Mutating an antibody against a Belliella baltica cation transport ATPase

How can an antibody grip a surface that offers exposed backbone, charges of both signs and only a little hydrophobic area? This site on the cation transport ATPase from Belliella baltica posed that problem, with glycine-containing loops lying among acidic, basic and aromatic side chains.

Target sequence: MENTEAKTQVLQLTVEGMSCQEGCANGIDNLLKQQDGIIKSKTIFDTSSSEIHYDKSKISEKQIIALIEKRGFKTKIKEEQK

Starting antibody Fv: VH: QVQLQQSRAELARPGASVKMSCKASGYTFTKSAIQWVKQRPGQALEWIGYIVPNKDETKNNQKFKDKATLTADKSSSTAYMQLSSLTSDDSAVYYCARTYSYIFYWGQGTTLTVSS VL: DIVLTQSPAILSVTPGDSVSLSCRASQSVDSELHWYQQRSHESPRLLITYASKLESGIPSRFSGNGSGTDFTLNINSVETEDFGMYFCQQIFTVTSTFGGGTKLEIK

A model of the two together, with the target as the first chain:
């Protein structure tokens, strides 16, 4: 049983509506780091993207998306290739 | 020193179209959205929309969806707004603004007068 | 959309009076609210950021307070140069919105 891998997840989003790196994109990372269960994130204005590492036992991907979209951004989950 | 230089005042007839410009300098044009705002004399500011110059991304206020078309030319660091099917309600001052760290840095405004 | 309601619409005062201008949001915007002054025929001038931070070059007679839904701009001892329009802007959402404004005019 893989006990450590089962907790940590990566959510990759496309994020529309960001107006610059310093405000919107960095603002999303600051918003997320205040939440219990967020390990790290990197939101990039130039590529309209956010990569979020989180503990699924503490926060769900729906909760993460809701936090971002409450500010008026539109998100879409990127499909992962294996 | 960030500067947004807007095009000169316009006089137009009802039913025509007009295209106004907003030339940016003092920062990297592709790193910030350009906002557009309408203000009729003595009235409140109305947000029209924004364009992100290095992305295929615009967003318009629903009120202005069929009225205003936002474009940008990265090679000249210039944003444009075209207003179509002009009526007297379109007579206003139009501002462009750069957004940086949630602060608007305003141009000087372009006055549009629509008269028959 | 977040609606900002400013009151009063018109405020008539004598120079030297102290006044408070109200901006109320339809839902919480935390402290993410800016105040502008606009004199006739000029671009908006930023006065206060984030509800309470006085911008560089703005006279100290201006101050702001509030959070959540209720915000106030204060002008202590109004001077003749202060007459004009004042409006608030929320920057909580990407579709930032403006209040309808308060006209400060001479009595």
């Amino acid at each position: 049983m893989e006990n450590t891998e089962a907790k940590t997840q990566v959510l990759q989003l496309t994020v529309e509506g960001m107006s610059c790196q310093e405000g919107c994109a960095n603002g999303i990372d600051n918003l997320l780091k205040q939440q219990d269960g967020i390990i790290k994130s990197k939101t990039i204005f130039d590529t309209s993207s956010s990569e979020i590492h989180y503990d699924k036992s503490k926060i769900s991907e729906k909760q993460i998306i809701a936090l971002i979209e409450k500010r008026g951004f539109k998100t879409k989950i990127k499909e992962e290739q294996k | 020193q960030v500067q947004l230089q807007q095009s000169r005042a316009e006089l137009a007839r009802p039913g025509a179209s007009v295209k106004m410009s907003c030339k940016a300098s003092g920062y990297t044009f592709t790193k910030s959205a350009i906002q557009w705002v309408k203000q009729r004399p003595g009235q409140a500011l109305e947000w029209i929309g924004y364009i992100v110059p290095n992305k295929d991304e615009t967003k318009n206020n629903q009120k202005f969806k069929d009225k205003a078309t936002l474009t940008a030319d990265k090679s000249s660091s210039t944003a444009y707004m075209q207003l179509s099917s002009l009526t007297s309600d379109d007579s206003a001052v139009y501002y462009c603004a750069r957004t940086y760290s949630y602060i608007f840095y305003w141009g000087q405004g372009t006055t549009l007068t629509v008269s028959s | 959309d977040i609606v900002l309601t400013q009151s009063p619409a018109i405020l008539s005062v004598t120079p030297g009076d102290s006044v408070s201008l109200s901006c109320r949001a339809s839902q919480s915007v935390d402290s993410e609210l800016h105040w502008y002054q606009q004199r006739s025929h000029e671009s908006p001038r930023l006065l206060i950021t984030y509800a309470s931070k006085l911008e560089s070059g703005i006279p100290s007679r201006f101050s702001g307070n509030g959070s959540g839904t209720d915000f106030t701009l204060n002008i202590n001892s109004v001077e003749t140069e202060d007459f004009g329009m004042y409006f608030c802007q929320q920057i909580f959402t990407v579709t930032s919105t403006f209040g309808g404004g308060t006209k400060l005019e001479i009595k």

All structures and changes in binding described here were predicted, not measured. Antibody residues carry H: or L: for the heavy or light chain and are numbered sequentially along each; target residues have no prefix.

In the starting model, the heavy chain met Gly17, Ser19, Glu22 to Cys24 and the area around Phe45, while the light chain gathered around Arg71. Each design was made from, and compared with, the best so far, called the baseline.

1. H:T30S, in CDR-H1, ranked lower than the starting antibody. Threonine had only grazed Phe45, and the serine variant could not be placed reliably, so the contacts did not explain the cost of losing a methyl group.

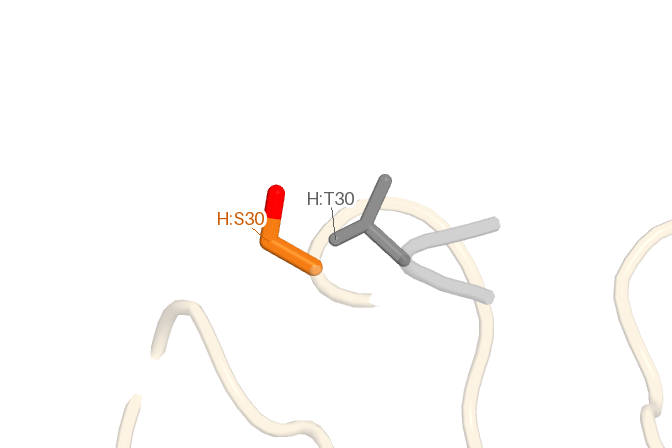
H:T30S, with no target residue near enough to draw; close-ups show old side chains in gray, new ones in orange and target residues in blue. Only one of the repeated predictions is pictured each time, with dashes for its possible hydrogen bonds; the description keeps to bonds found in a majority of the models.

2. With H:S101K in CDR-H3, predicted affinity increased. Serine had brushed Cys20, Glu22 and Gly23, whereas lysine packed against Glu22. Its greater reach and positive charge probably suited this acidic neighbor. Although H:Lys55 lost its packing against Asp46, the design became the baseline.

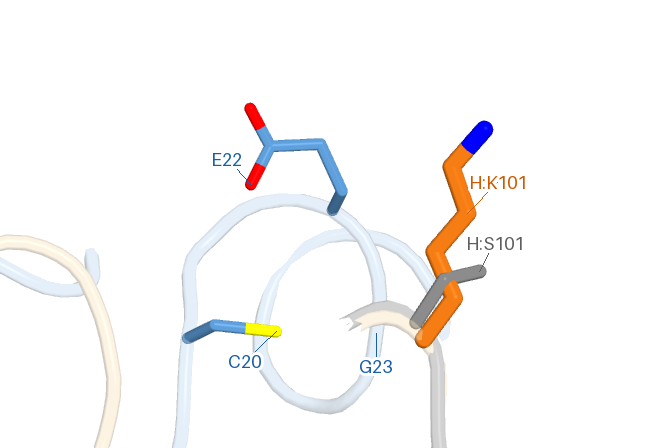
H:S101K beside Cys20, Glu22 and Gly23.

3. Combining H:N54Y in CDR-H2 with H:K101M sent computed binding sharply down. H:Asn54 had lightly touched Asp46, H:Lys101 had rested against Glu22, and the new binding geometry was uncertain. Losing the charge or adding a bulky ring could have been responsible; neither mutation was kept.

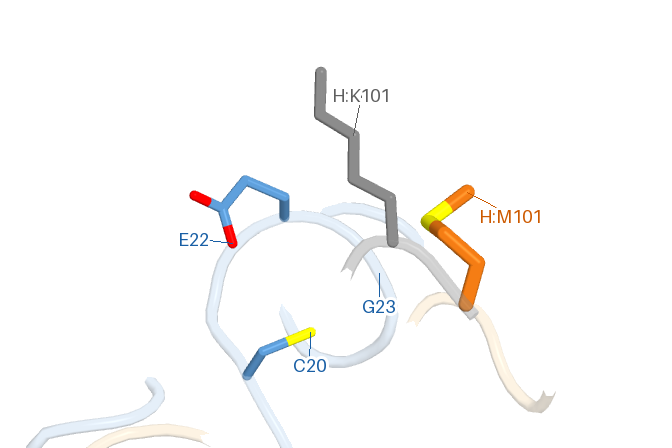
H:K101M with Cys20, Glu22 and Gly23.

4. L:F92D, in CDR-L3, was predicted to be very harmful. Phenylalanine had packed against Lys70 and Arg71, and the variant gave no dependable pose. An acid might seem a natural partner for these residues, but their long side chains also offer packing surface, which the ring probably used.

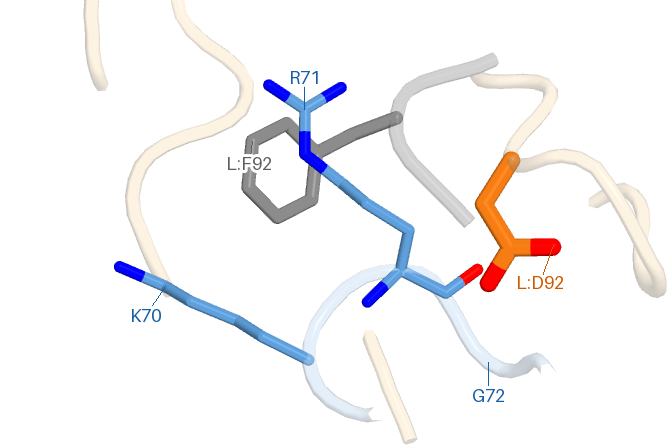
L:F92D laid onto the earlier design's pose, near Lys70, Arg71 and Gly72.

5. The CDR-L3 mutation L:V94L underperformed in silico. Leucine preserved the backbone-to-backbone hydrogen bond with Arg71 but packed against Gly17 in place of Gly72 and Phe73. Valine, which branches closer to the backbone, apparently fitted that loop better, and it stayed.

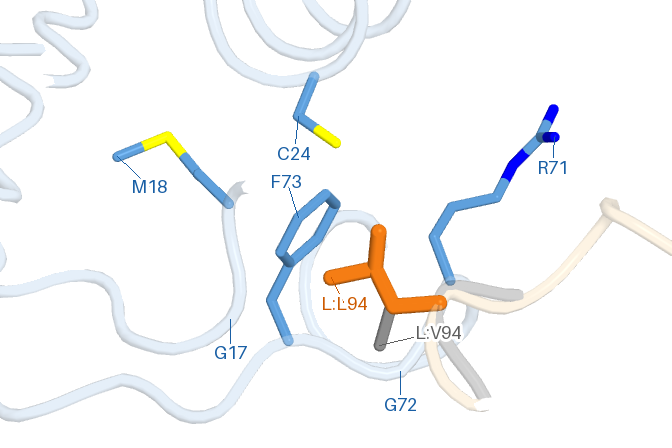
L:V94L among Gly17, Arg71, Gly72 and Phe73.

6. Predicted affinity decreased when H:T30S was paired with L:E32P in CDR-L1. Serine grazed Phe45 as threonine had. L:Glu32, initially salt-bridged to Arg71, touched it only lightly in this baseline, and proline made no lasting contact. Elsewhere, L:Val94 lost its hydrogen bond to Arg71 and its packing against Gly72 and Phe73. New contacts, including H:Tyr100 with Cys20 and L:Thr93 with Phe73, evidently did not compensate. Proline may have shifted the light-chain loops, but it was not tested alone.

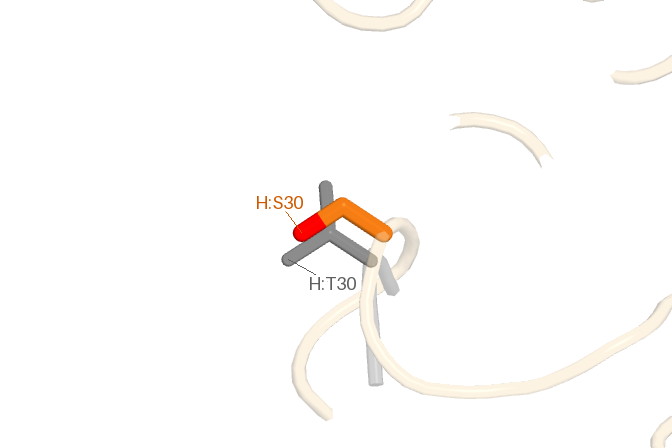
H:T30S, with no target residue close enough to show.

7. H:K55Q, in CDR-H2, left computed binding essentially unchanged. Glutamine kept the hydrogen bonds to Ser48 and the Phe45 backbone but lost the packing against Phe45, while H:Asn54 gained a hydrogen bond to the Asp46 backbone. The positive charge therefore seemed dispensable, though the baseline retained lysine.

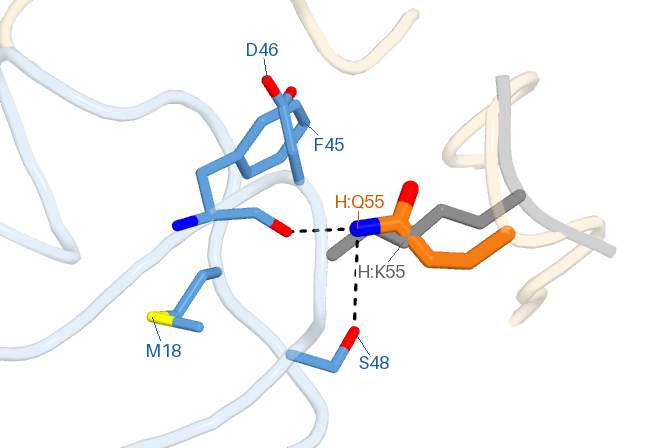
H:K55Q near Phe45, Asp46 and Ser48.

8. The design carrying H:K55N and L:F92V ranked far lower. It yielded no trustworthy complex to inspect. Asparagine may have been too short to reach Phe45 and Ser48, or valine too small to replace the ring against Lys70 and Arg71. Both were discarded.

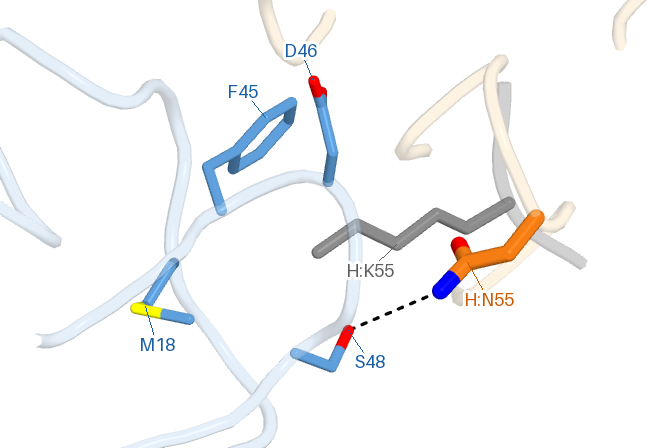
H:K55N near Phe45, Asp46 and Ser48.

9. H:T99D, in CDR-H3, was predicted to be harmless, without bringing a gain. Threonine had packed against Ser19, whereas aspartate only skimmed Ser19 and Cys20. The position appeared to tolerate looser contact, and threonine remained in the baseline.

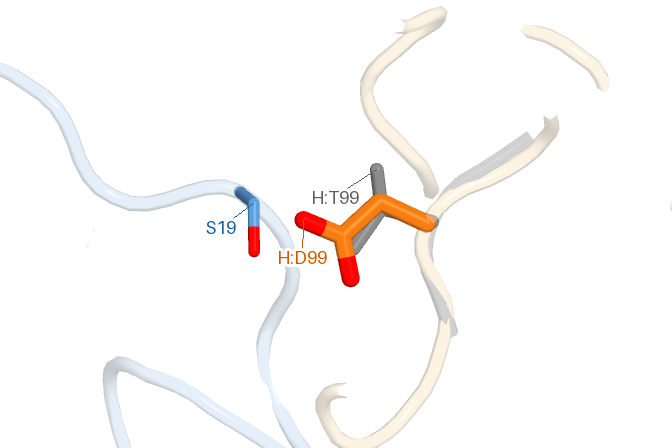
H:T99D next to Ser19.

10. Together, H:T30S and H:K101L underperformed badly in silico. The baseline's faint Phe45 contact and its packing against Glu22 gave way to an uncertain pose. As with methionine, a hydrophobic replacement for H:Lys101 may have suited the acidic surface poorly, but H:T30S had already been unfavorable alone.

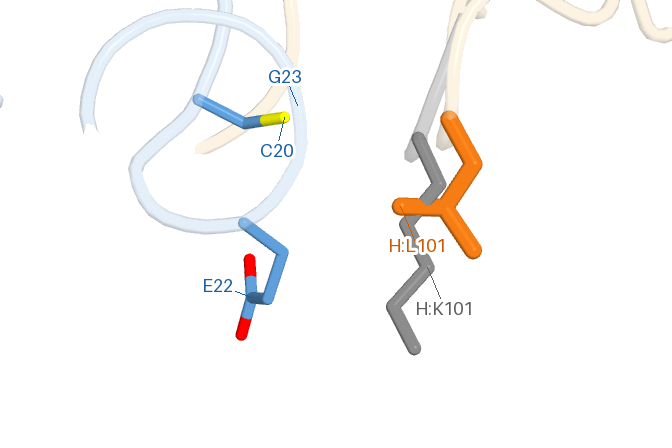
H:K101L with Cys20, Glu22 and Gly23.

11. With H:E57Y in CDR-H2 and L:T93R in CDR-L3, predicted affinity increased greatly. Tyrosine exchanged glutamate's hydrogen bond to the Gly17 backbone for packing against Glu16 and Gly17, perhaps also relieving repulsion from Glu16. Arginine packed against Arg71, as threonine had, and added a hydrogen bond to the Lys70 backbone, illustrating how a basic side chain can find a partner even in a basic patch. Their separate contributions were unknown, and both entered the baseline.

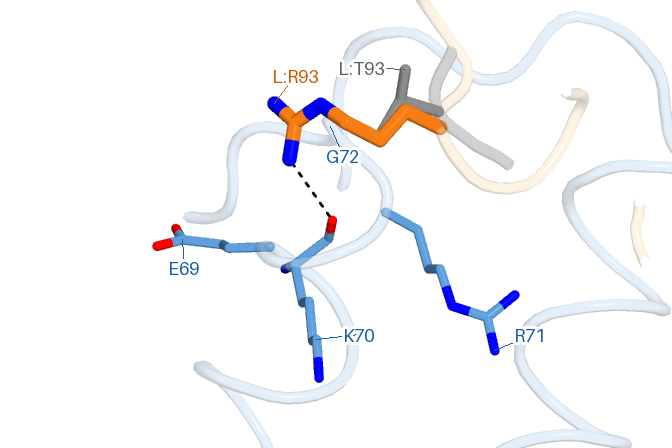
L:T93R alongside Glu69, Lys70, Arg71 and Gly72.

12. L:F92D, repeated on this baseline, again drove computed binding far down. The ring that lay against Lys70 and Arg71 was gone, and no reliable pose emerged. The newly added contacts apparently could not stand in for it.

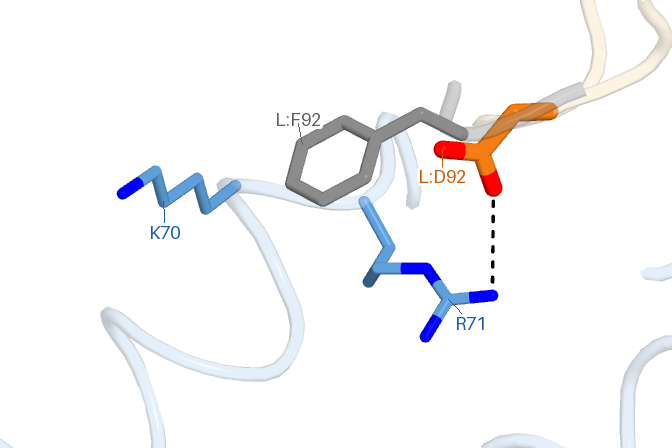
L:F92D beside Lys70 and Arg71.

13. H:S32N in CDR-H1 plus H:Y102N in CDR-H3 outperformed the baseline in silico. H:Asn32 kept serine's light contacts with Ser19 and Cys20 and also brushed Phe45. H:Asn102 still packed against Gly23 but lacked tyrosine's hydrogen bond to that residue's backbone and its packing against Cys24. These contacts did not readily explain the gain. Both mutations were carried forward.

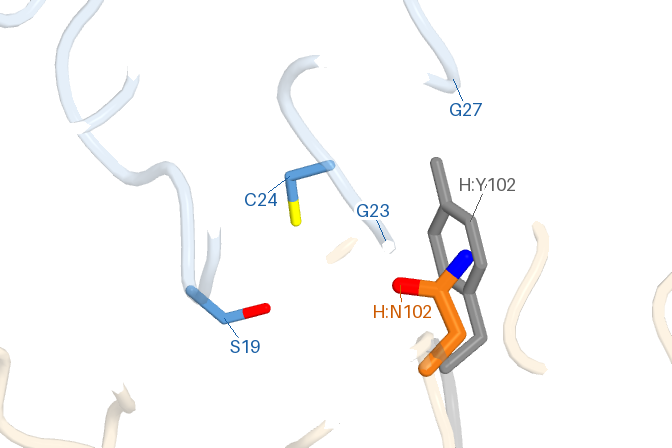
H:Y102N with Ser19, Gly23, Cys24 and Gly27.

14. The pairing of H:Y50P in CDR-H2 with H:Y100R in CDR-H3 was predicted to be strongly harmful. H:Tyr50 had packed against Gly17 and hydrogen-bonded to its backbone, while proline held no stable contact. H:Arg100 replaced packing against Glu22 with a salt bridge, and H:Lys31 gained packing against Asp46. Losing the hold on Gly17, or distorting the antibody backbone with proline, plausibly outweighed those additions, although arginine was never assessed separately.

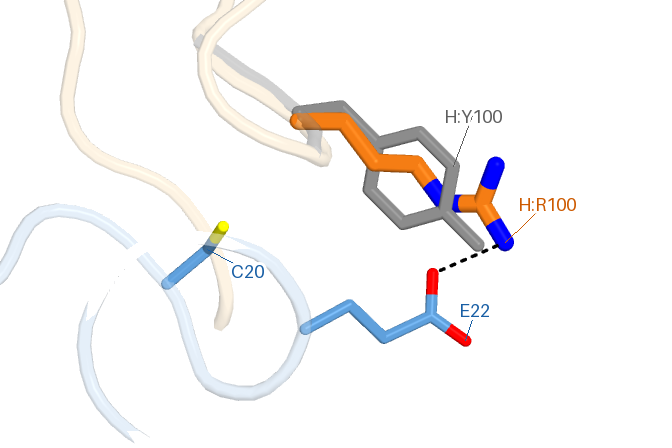
H:Y100R near Cys20 and Glu22.

15. L:F92G with L:V94I ranked much lower. Glycine made a backbone hydrogen bond to Arg71 but lost the ring's packing against Lys70 and Arg71. Isoleucine retained valine's contacts and also reached Gly17. This made the missing phenylalanine the likelier cause, without isolating it.

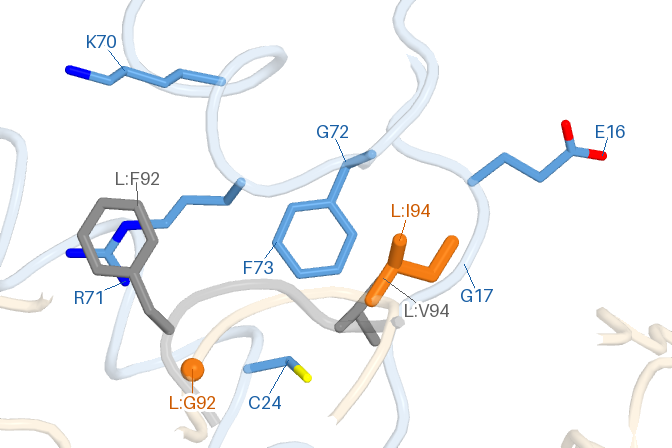
L:F92G and L:V94I among Gly17, Lys70, Arg71, Gly72 and Phe73.

The best overall was design 13, which carried H:S32N, H:E57Y, H:S101K, H:Y102N and L:T93R. It ranked far higher than the starting antibody, and its interface was modelled with confidence.

Final sequence: VH: QVQLQQSRAELARPGASVKMSCKASGYTFTKNAIQWVKQRPGQALEWIGYIVPNKDYTKNNQKFKDKATLTADKSSSTAYMQLSSLTSDDSAVYYCARTYKNIFYWGQGTTLTVSS VL: DIVLTQSPAILSVTPGDSVSLSCRASQSVDSELHWYQQRSHESPRLLITYASKLESGIPSRFSGNGSGTDFTLNINSVETEDFGMYFCQQIFRVTSTFGGGTKLEIK

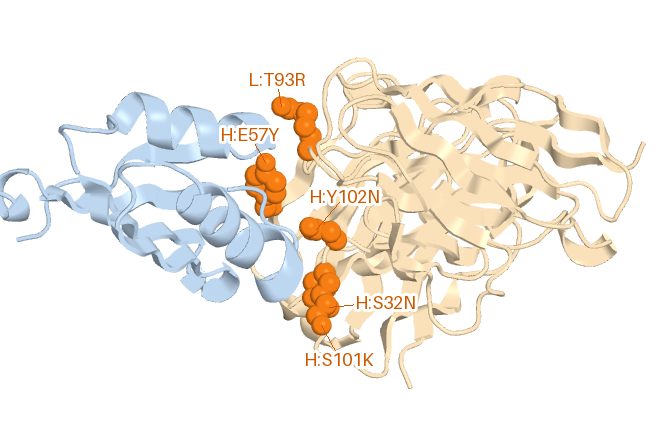
The final complex, with the target in pale blue, the antibody in pale orange and side chains that differ from the start as orange spheres.

On the light chain, the predictions favored surrounding Arg71 with both charge and packing: acids at L:Asp30 and L:Glu32 for salt bridges, an aromatic ring at L:Phe92, and beta-branched L:Val94 bonding to the Arg71 backbone while resting against Gly72 and Phe73. Long L:Arg93, reaching the Lys70 backbone, was favored jointly with aromatic H:Tyr57 over Glu16 and Gly17.

On the heavy chain, they favored a long, positive side chain at H:Lys101 beside Glu22, accepted either lysine or glutamine for hydrogen bonding at H:55, and preferred H:Asn32 and H:Asn102 as a pair. The best model also retained H:Tyr50 against Gly17 and H:Tyr100 against Glu22, along with the untested contacts of H:Lys31 with Asp46, H:Ala33 with Ser19 and H:Val52 with Phe45. The predictions disfavored H:T30S, L:V94L and every design lacking L:Phe92, as well as the combinations that put proline at H:50 or L:32 or a hydrophobic residue at H:101.